Changes to a nanobody against HypA

The target was the hydrogenase maturation factor HypA from unclassified Lachnospiraceae: MARQDKKGNSMHEMSYMVRMVNLAQKTVEKELAKEPALSFRVQKIVVQVGEMTGVIPMYLHRYYPEAIKGTHLEGSELETEDLPAMVQCLDCGTEYHPGVENDYSCPKCKSIQGKVTQGRDVLLKEVVLEDL

The starting binder was a nanobody of 121 residues: DVQLQESGGGSVQAGGSLTLSCTASGLISSIYLMGWYRQAPGKERELIATILGGGKPDYKDSVQGRFIITRDNTGDNTKSTVTLQMNRLKPEDTAVYYCNTFDFESSKHTWGQGTRVTVSS

Predicted complex (target, then binder):
Amino acid sequence: MARQDKKGNSMHEMSYMVRMVNLAQKTVEKELAKEPALSFRVQKIVVQVGEMTGVIPMYLHRYYPEAIKGTHLEGSELETEDLPAMVQCLDCGTEYHPGVENDYSCPKCKSIQGKVTQGRDVLLKEVVLEDL
Amino acid sequence: DVQLQESGGGSVQAGGSLTLSCTASGLISSIYLMGWYRQAPGKERELIATILGGGKPDYKDSVQGRFIITRDNTGDNTKSTVTLQMNRLKPEDTAVYYCNTFDFESSKHTWGQGTRVTVSS
């Protein structure tokens, strides 16, 4: 259940941050299961923030140090990247960014039948490891 | 099922300002894009400003620098409010202004009933 605060948004950013950290931790655990004697640290994780999500990267960066406590990610950095909204036209296949100049429609054929192919979510792009 | 409630239209002298407001309610989690269209007498409806969930605005050249769209998703999870601040209004801004949402899941536009803006010389 979502809890409301002044903006409601900070609770959503924490939820996304926890989810990204859990995914990154799972990635690290898989590497250790393959090679238990591997000596490494997590240097950083790279998270893509979809334009449609409403997520404010500043809040993700604020929450990261707390979210990584007790994980293999302790001491690592968070890198965030903007991920623009993209839609693929279902009638002609054209990919476009929805905006004012195209009236939410395909700039080539004017169809409003499309699917979002990018920008709807927060994604874990990579976990960067450093050998020790 | 989104419902739109618009307000803020009226009459103003050239150079004046007005603020339009639109509250989208209902199944708000499916709303990703909100915007303002306008329809001047004898003209087709045109999109003039949009705002995505992340709050980044986009504007038609004819209103860039004079109009400011902002989005506030505060309150409960069932509301999103978009504001269009219109400054330095010109007679050519006279139109019926329509709030719009676009639901990417259904590829469906939802329209408000419109609010009339009249700018006198």

Residues are numbered sequentially along each chain, not by an antibody scheme. All structures and binding outcomes here were computed, and none was measured.

The site consisted mostly of target loops. The binder's CDR1 lay against target Met52, Tyr104 and Arg120, and CDR2 against Glu51, Val100 and Tyr104. CDR3 covered a hydrophobic patch of target Met52, Val87, Pro98 and Val116 and reached Ile112, while the framework met Val100, Asp103 and Tyr104.

The first trial made D58E in CDR2, where the aspartate touched target Val100 and hydrogen-bonded to its backbone. In this binder, the change boosted predicted binding, and the variant became the working design. Glutamate kept those contacts and added packing and a hydrogen bond with target His97. Its extra reach probably outweighed the cost of approaching the like charge of target Glu51.

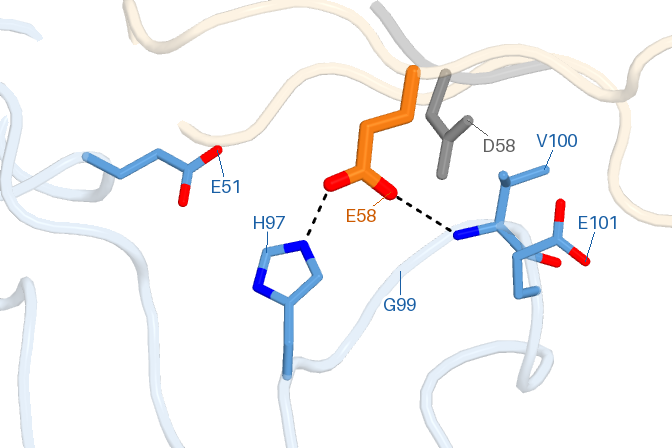
D58E near target Glu51, His97 and Val100, with the old side chain gray, the new one orange and target residues blue. These views use one predicted model apiece and draw its polar contacts as dashes; the description keeps to bonds found in a majority of the models.

The second trial paired L52D in CDR2 with F102L in CDR3. The original leucine rested on target Glu51, and the phenylalanine on target Tyr104 and Ile112. The model suggested far lower affinity and gave no reliable pose, so the pair was dropped. An acid beside Glu51 and the loss of an aromatic ring were both plausible causes.

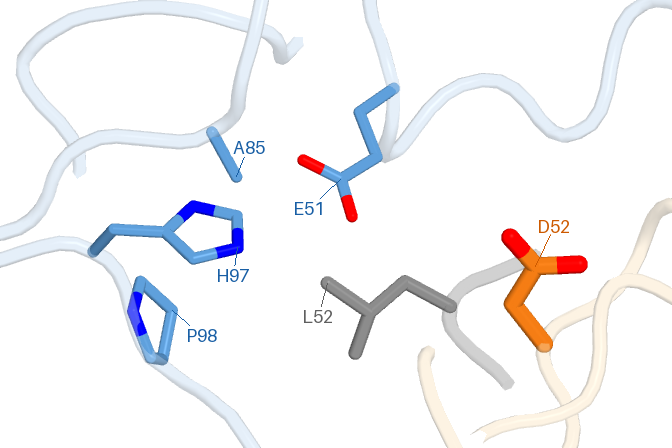
L52D with target Glu51, Ala85, His97 and Pro98.

The third trial combined S30D and I31L in CDR1 with G55Y in CDR2. Binder Ser30 grazed target Met52, Ile31 lay against Met52 and Arg120, and Gly55 just reached Glu51. The modeled combination appeared to leave binding about the same and was not kept. The tyrosine gained target Val55, Ile56 and Pro57, but residue 31 lost Met52 and binder Tyr37 lost target Asp103, so gains and losses may have cancelled.

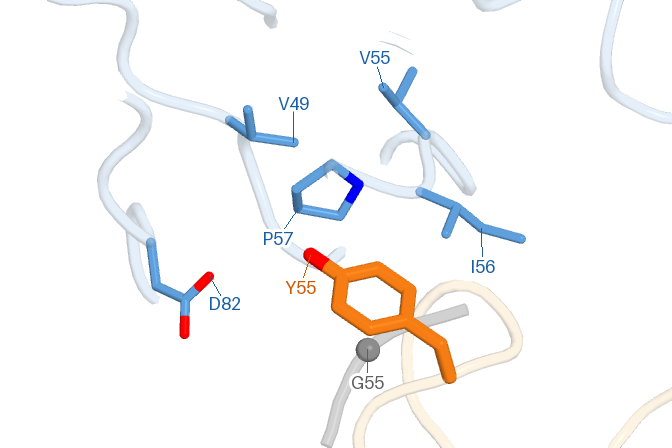
G55Y near target Val55, Ile56 and Pro57, with the old binder laid onto the new pose.

The fourth trial made G55Y alone, replacing the glycine that skimmed target Glu51. Its computed effect on binding was essentially null, and the working design stood. The ring lay on target Ile56 and Pro57, but covering that extra surface apparently brought little by itself.

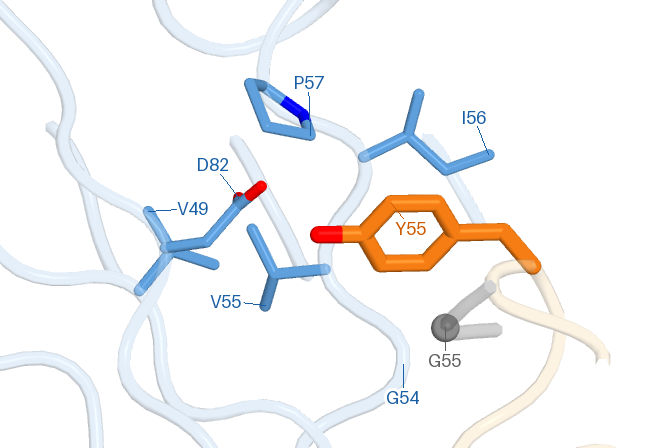
G55Y near target Gly54, Ile56 and Pro57, with the old binder superposed on the new pose.

The fifth trial joined I31L to F104L and S107N in CDR3. The isoleucine touched target Met52 and Arg120, the phenylalanine covered the hydrophobic patch, and the serine hydrogen-bonded to target Gln113 and the Ile112 backbone. Here predicted binding was enhanced, and all three were carried forward. Binder Leu31 kept both partners, Leu104 held the patch except Val87, and Asn107 bonded to the backbone of target Gly114. Framework Lys60 also gained a salt bridge to target Asp103. The binder may have seated better overall, though no single change could be credited.

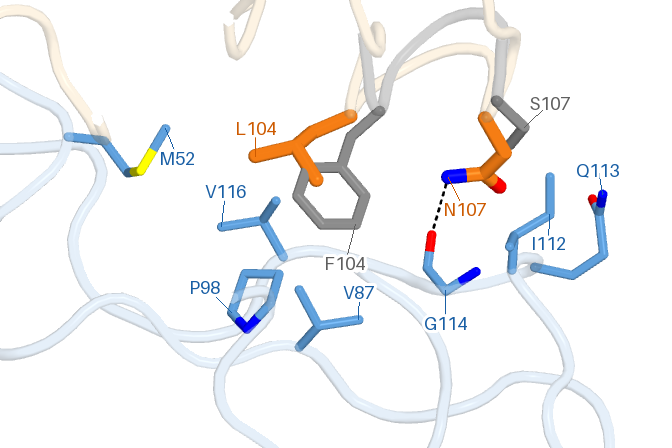
F104L and S107N with target Met52, Pro98, Ile112, Gly114 and Val116.

The sixth trial made L52F and G55Y. The leucine touched only target Glu51, and the glycine had no consistent partner. This variant was predicted to bind better and became the working design. Binder Phe52 spread across target Glu51, Met52, Ala85 and His97, while Tyr55 covered target Gly54 through Pro57 and bonded to the Val55 backbone. Binder Lys56 gained a salt bridge to target Asp82. Since G55Y had been neutral earlier, the broader ring at 52 was the likelier contributor, although the two may have cooperated.

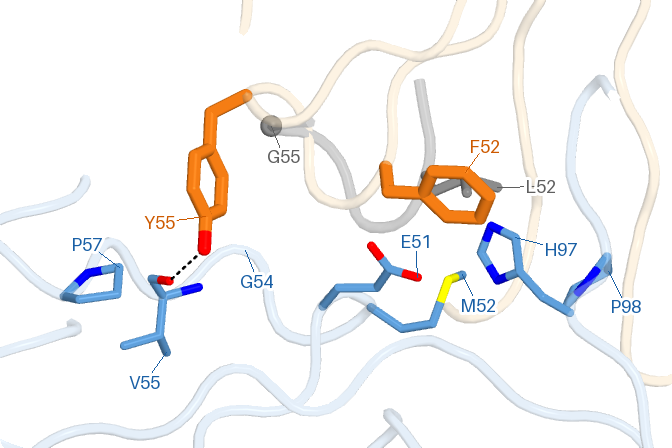
L52F and G55Y with target Glu51, Met52, Val55, Pro57 and His97.

The seventh trial combined L33Y in CDR1 with the reversions Y55G and N107S. The leucine bridged target Met52 and Tyr104, the tyrosine covered target Gly54 through Pro57, and the asparagine bonded to target Gly114. In this binder, the set reduced predicted binding and was discarded. Binder Tyr33 hydrogen-bonded to target Glu51 but left Met52, Gly55 made no lasting contact, and Ser107 still bonded to target backbone. Binder Phe52 lost target Ala85 and His97, perhaps because the changes on either side disturbed its seating.

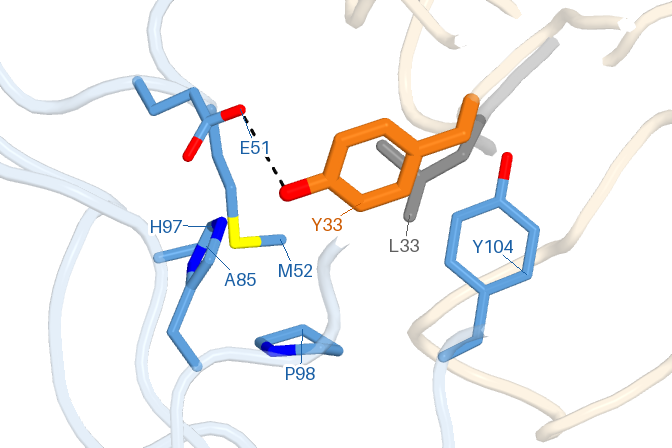
L33Y with target Glu51, Met52 and Tyr104.

The eighth trial made F52L, E58D and N107A. The phenylalanine and glutamate both reached target His97, among other partners, and the asparagine held the target's Gly114 backbone. The model suggested lower affinity than before, and the working design stayed. Binder Leu52 retained only target Glu51, Asp58 only Val100, and Ala107 only Ile112. The smaller side chains seemed to fall short of their former partners.

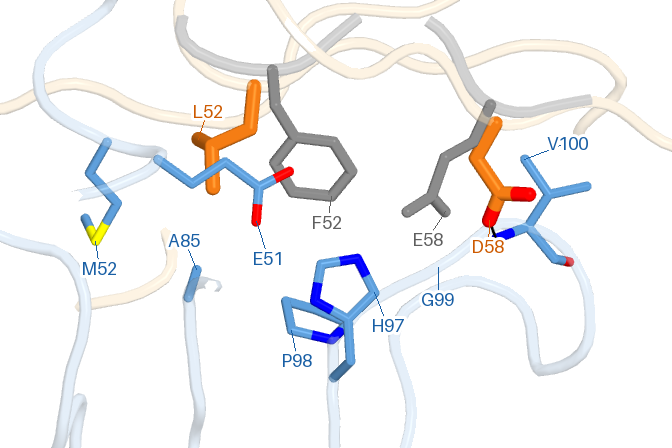
F52L and E58D with target Glu51, Ala85, His97 and Val100.

The ninth trial made Y32S, L33Y and N107K. Binder Tyr32 brushed target Met52, Leu33 sat against Met52 and Tyr104, and Asn107 met Ile112 through Gly114. The modeled combination appeared to impair binding and was set aside. The new tyrosine bonded to target Glu51 and the Pro98 backbone but again lost Met52. The lysine kept the Gly114 bond while losing Gln113, and the serine had no regular partner. Added hydrogen bonds apparently did not repay the lost packing.

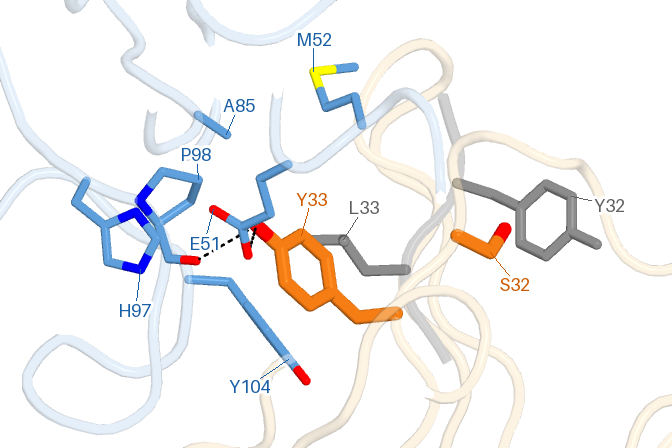
L33Y and Y32S with target Glu51, Met52, Pro98 and Tyr104.

The tenth trial changed CDR1 with S30G, Y32P and L33H. The serine and tyrosine lightly touched target Met52, and the leucine contacted both it and target Tyr104. The computed effect was unfavorable, and none was kept. The glycine and proline made no stable contact, the histidine only grazed Tyr104, and binder Leu31 lost target Met52 and Arg120. Altered backbone preferences and a more polar residue 33 may have loosened the loop.

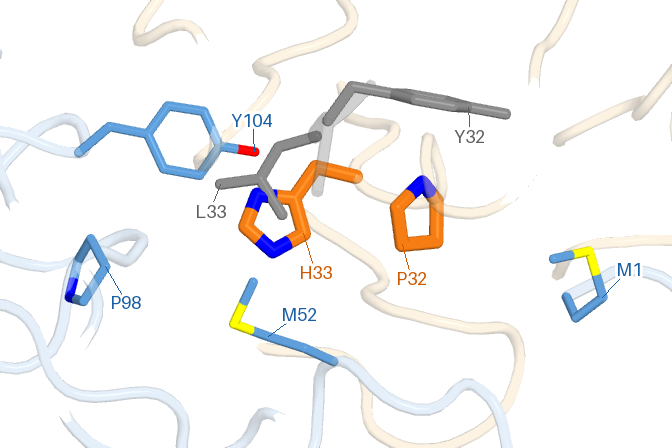
L33H and Y32P with target Met52, Pro98 and Tyr104.

The eleventh trial made L104F and N107V. The leucine lay on target Met52, Pro98 and Val116, and the asparagine along target Ile112 through Gly114. Here predicted binding was greatly diminished, and the pair was rejected. There was no dependable pose to explain why. Phenylalanine had been tolerated at 104 earlier, so suspicion fell on the combination or on valine, whose branched side chain cannot hydrogen-bond.

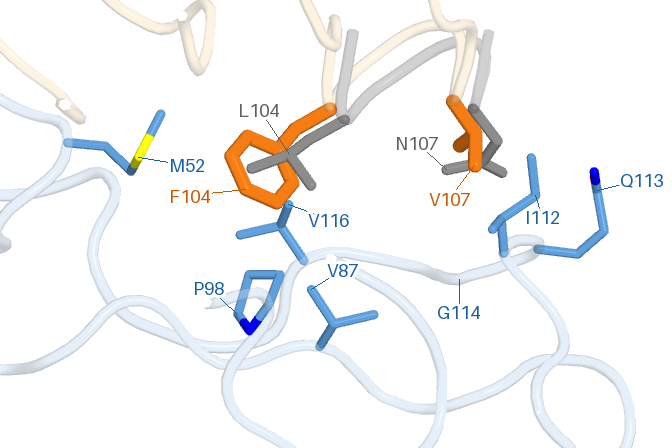
L104F and N107V laid onto the earlier design's pose, near target Met52, Pro98, Ile112 and Gly114.

The twelfth trial combined L31I with G53D and Y59E in CDR2. Binder Leu31 touched target Met52 and Arg120, Gly53 shared a backbone hydrogen bond with Glu51, and Tyr59 skimmed Val100. This variant was predicted to bind worse and was dropped. Contacts at 31 and 59 were unchanged, but binder Asp53 now paired its backbone with target Gly54. Replacing the glycine may have shifted CDR2, and two extra acids may have suited this acidic site poorly.

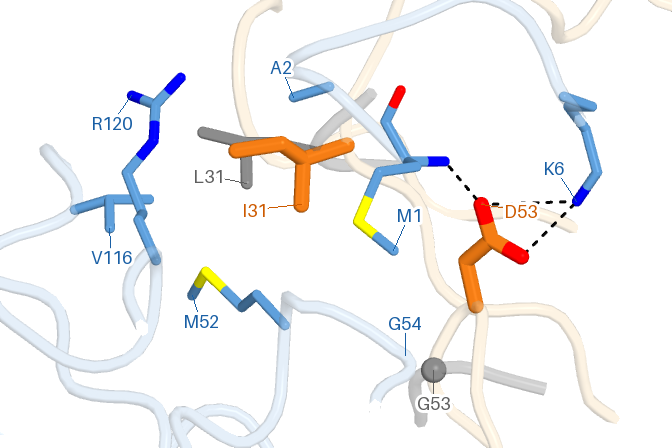
L31I and G53D with target Met52, Gly54 and Arg120.

The thirteenth trial made E58L and N107H. The glutamate hydrogen-bonded to target His97 and the Val100 backbone, and the asparagine to the target's Gly114 backbone. In this binder, the pair reduced expected binding and was not adopted. The histidine kept the Gly114 bond and added one to target Gln113, whereas the leucine made only glancing contacts. That pointed to the lost polar interactions at 58 as the likelier cost.

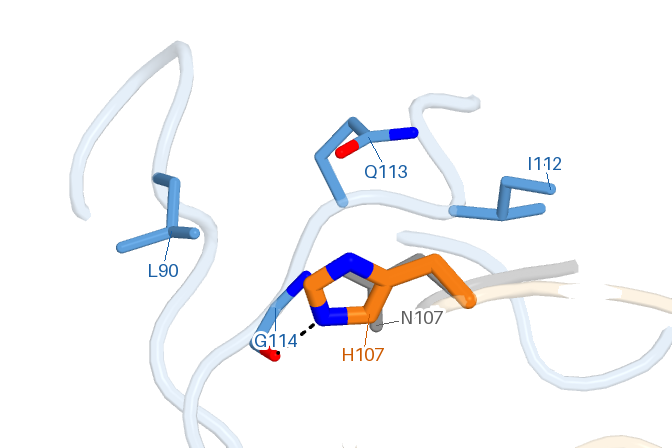
N107H with target Ile112, Gln113 and Gly114.

The fourteenth trial made L33T and F102G. Both old side chains leaned on target Tyr104, with the leucine also meeting Met52 and the phenylalanine Ile112. The model suggested far lower affinity, and the working design stood. The variant could not be placed reliably, plausibly because so much hydrophobic bulk had gone from around Tyr104.

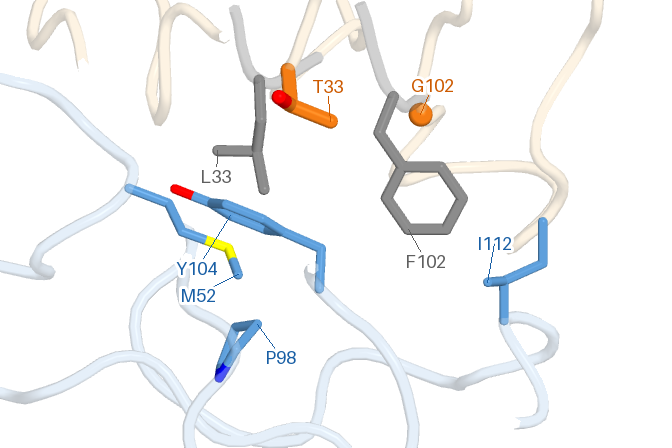
L33T and F102G with target Met52, Tyr104 and Ile112.

The fifteenth trial made F102H alone, changing the ring that lay against target Tyr104 and Ile112. The modeled change appeared to impair binding severely and was discarded. No trustworthy pose emerged. Histidine is aromatic but smaller and more polar, so this position seemed to need a large nonpolar ring, consistent with the leucine and glycine variants.

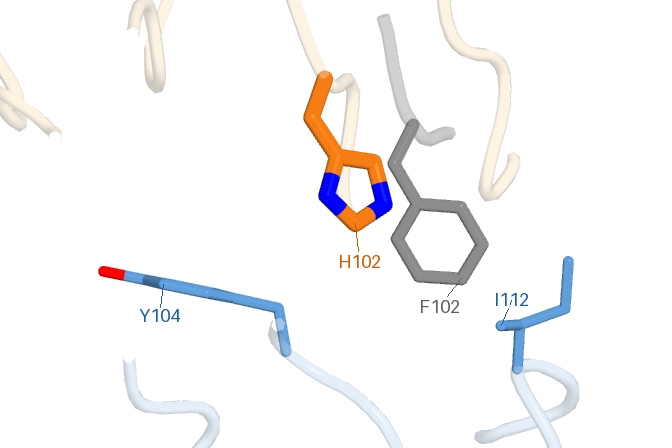
F102H with target Tyr104 and Ile112.

The sixteenth trial made E58V alone, replacing the glutamate that bonded to target His97 and Val100. Its computed effect was strongly unfavorable, and it was not kept. The pose was too uncertain to give contacts. Valine has neither glutamate's reach nor its carboxylate, and the aspartate and leucine variants also suggested that both mattered.

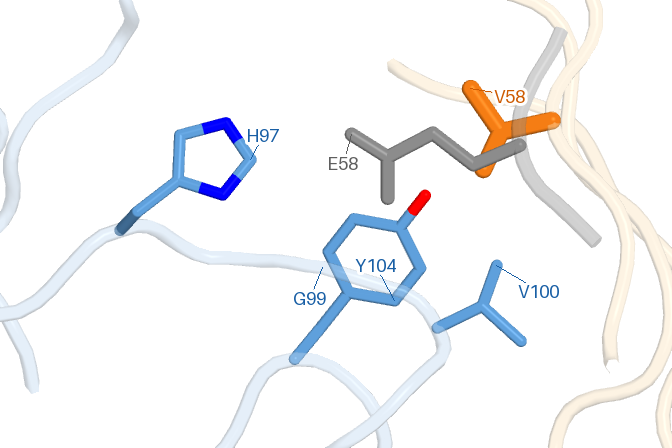
E58V with target His97, Gly99 and Val100.

The best design overall came from the sixth trial. It carried I31L, L52F, G55Y, D58E, F104L and S107N, had a confidently modeled interface, and was predicted to bind far better than the start: DVQLQESGGGSVQAGGSLTLSCTASGLISSLYLMGWYRQAPGKERELIATIFGGYKPEYKDSVQGRFIITRDNTGDNTKSTVTLQMNRLKPEDTAVYYCNTFDLESNKHTWGQGTRVTVSS

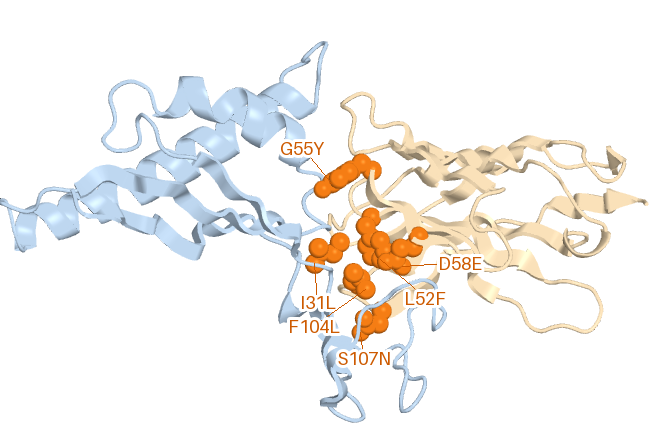
The final complex, with the target pale blue, the binder pale orange and side chains that differ from the start as orange spheres.

For this target, the predictions most clearly favored a large nonpolar ring at binder position 102, against target Tyr104 and Ile112, and a long hydrogen-bonding glutamate at 58, reaching target His97 and Val100. On the weaker evidence of combined changes, they favored phenylalanine at 52, leucines at 31, 33 and 104 around target Met52, glycine at 53, and asparagine at 107 facing the target's Gly114 backbone. Tyrosine at 55 accompanied a gain only alongside binder Phe52. The predictions argued against shrinking residue 102 or making it polar, shortening residue 58 or making it hydrophobic, and, less certainly, placing polar side chains at 33, acids at 52 or 53, or valine at 107.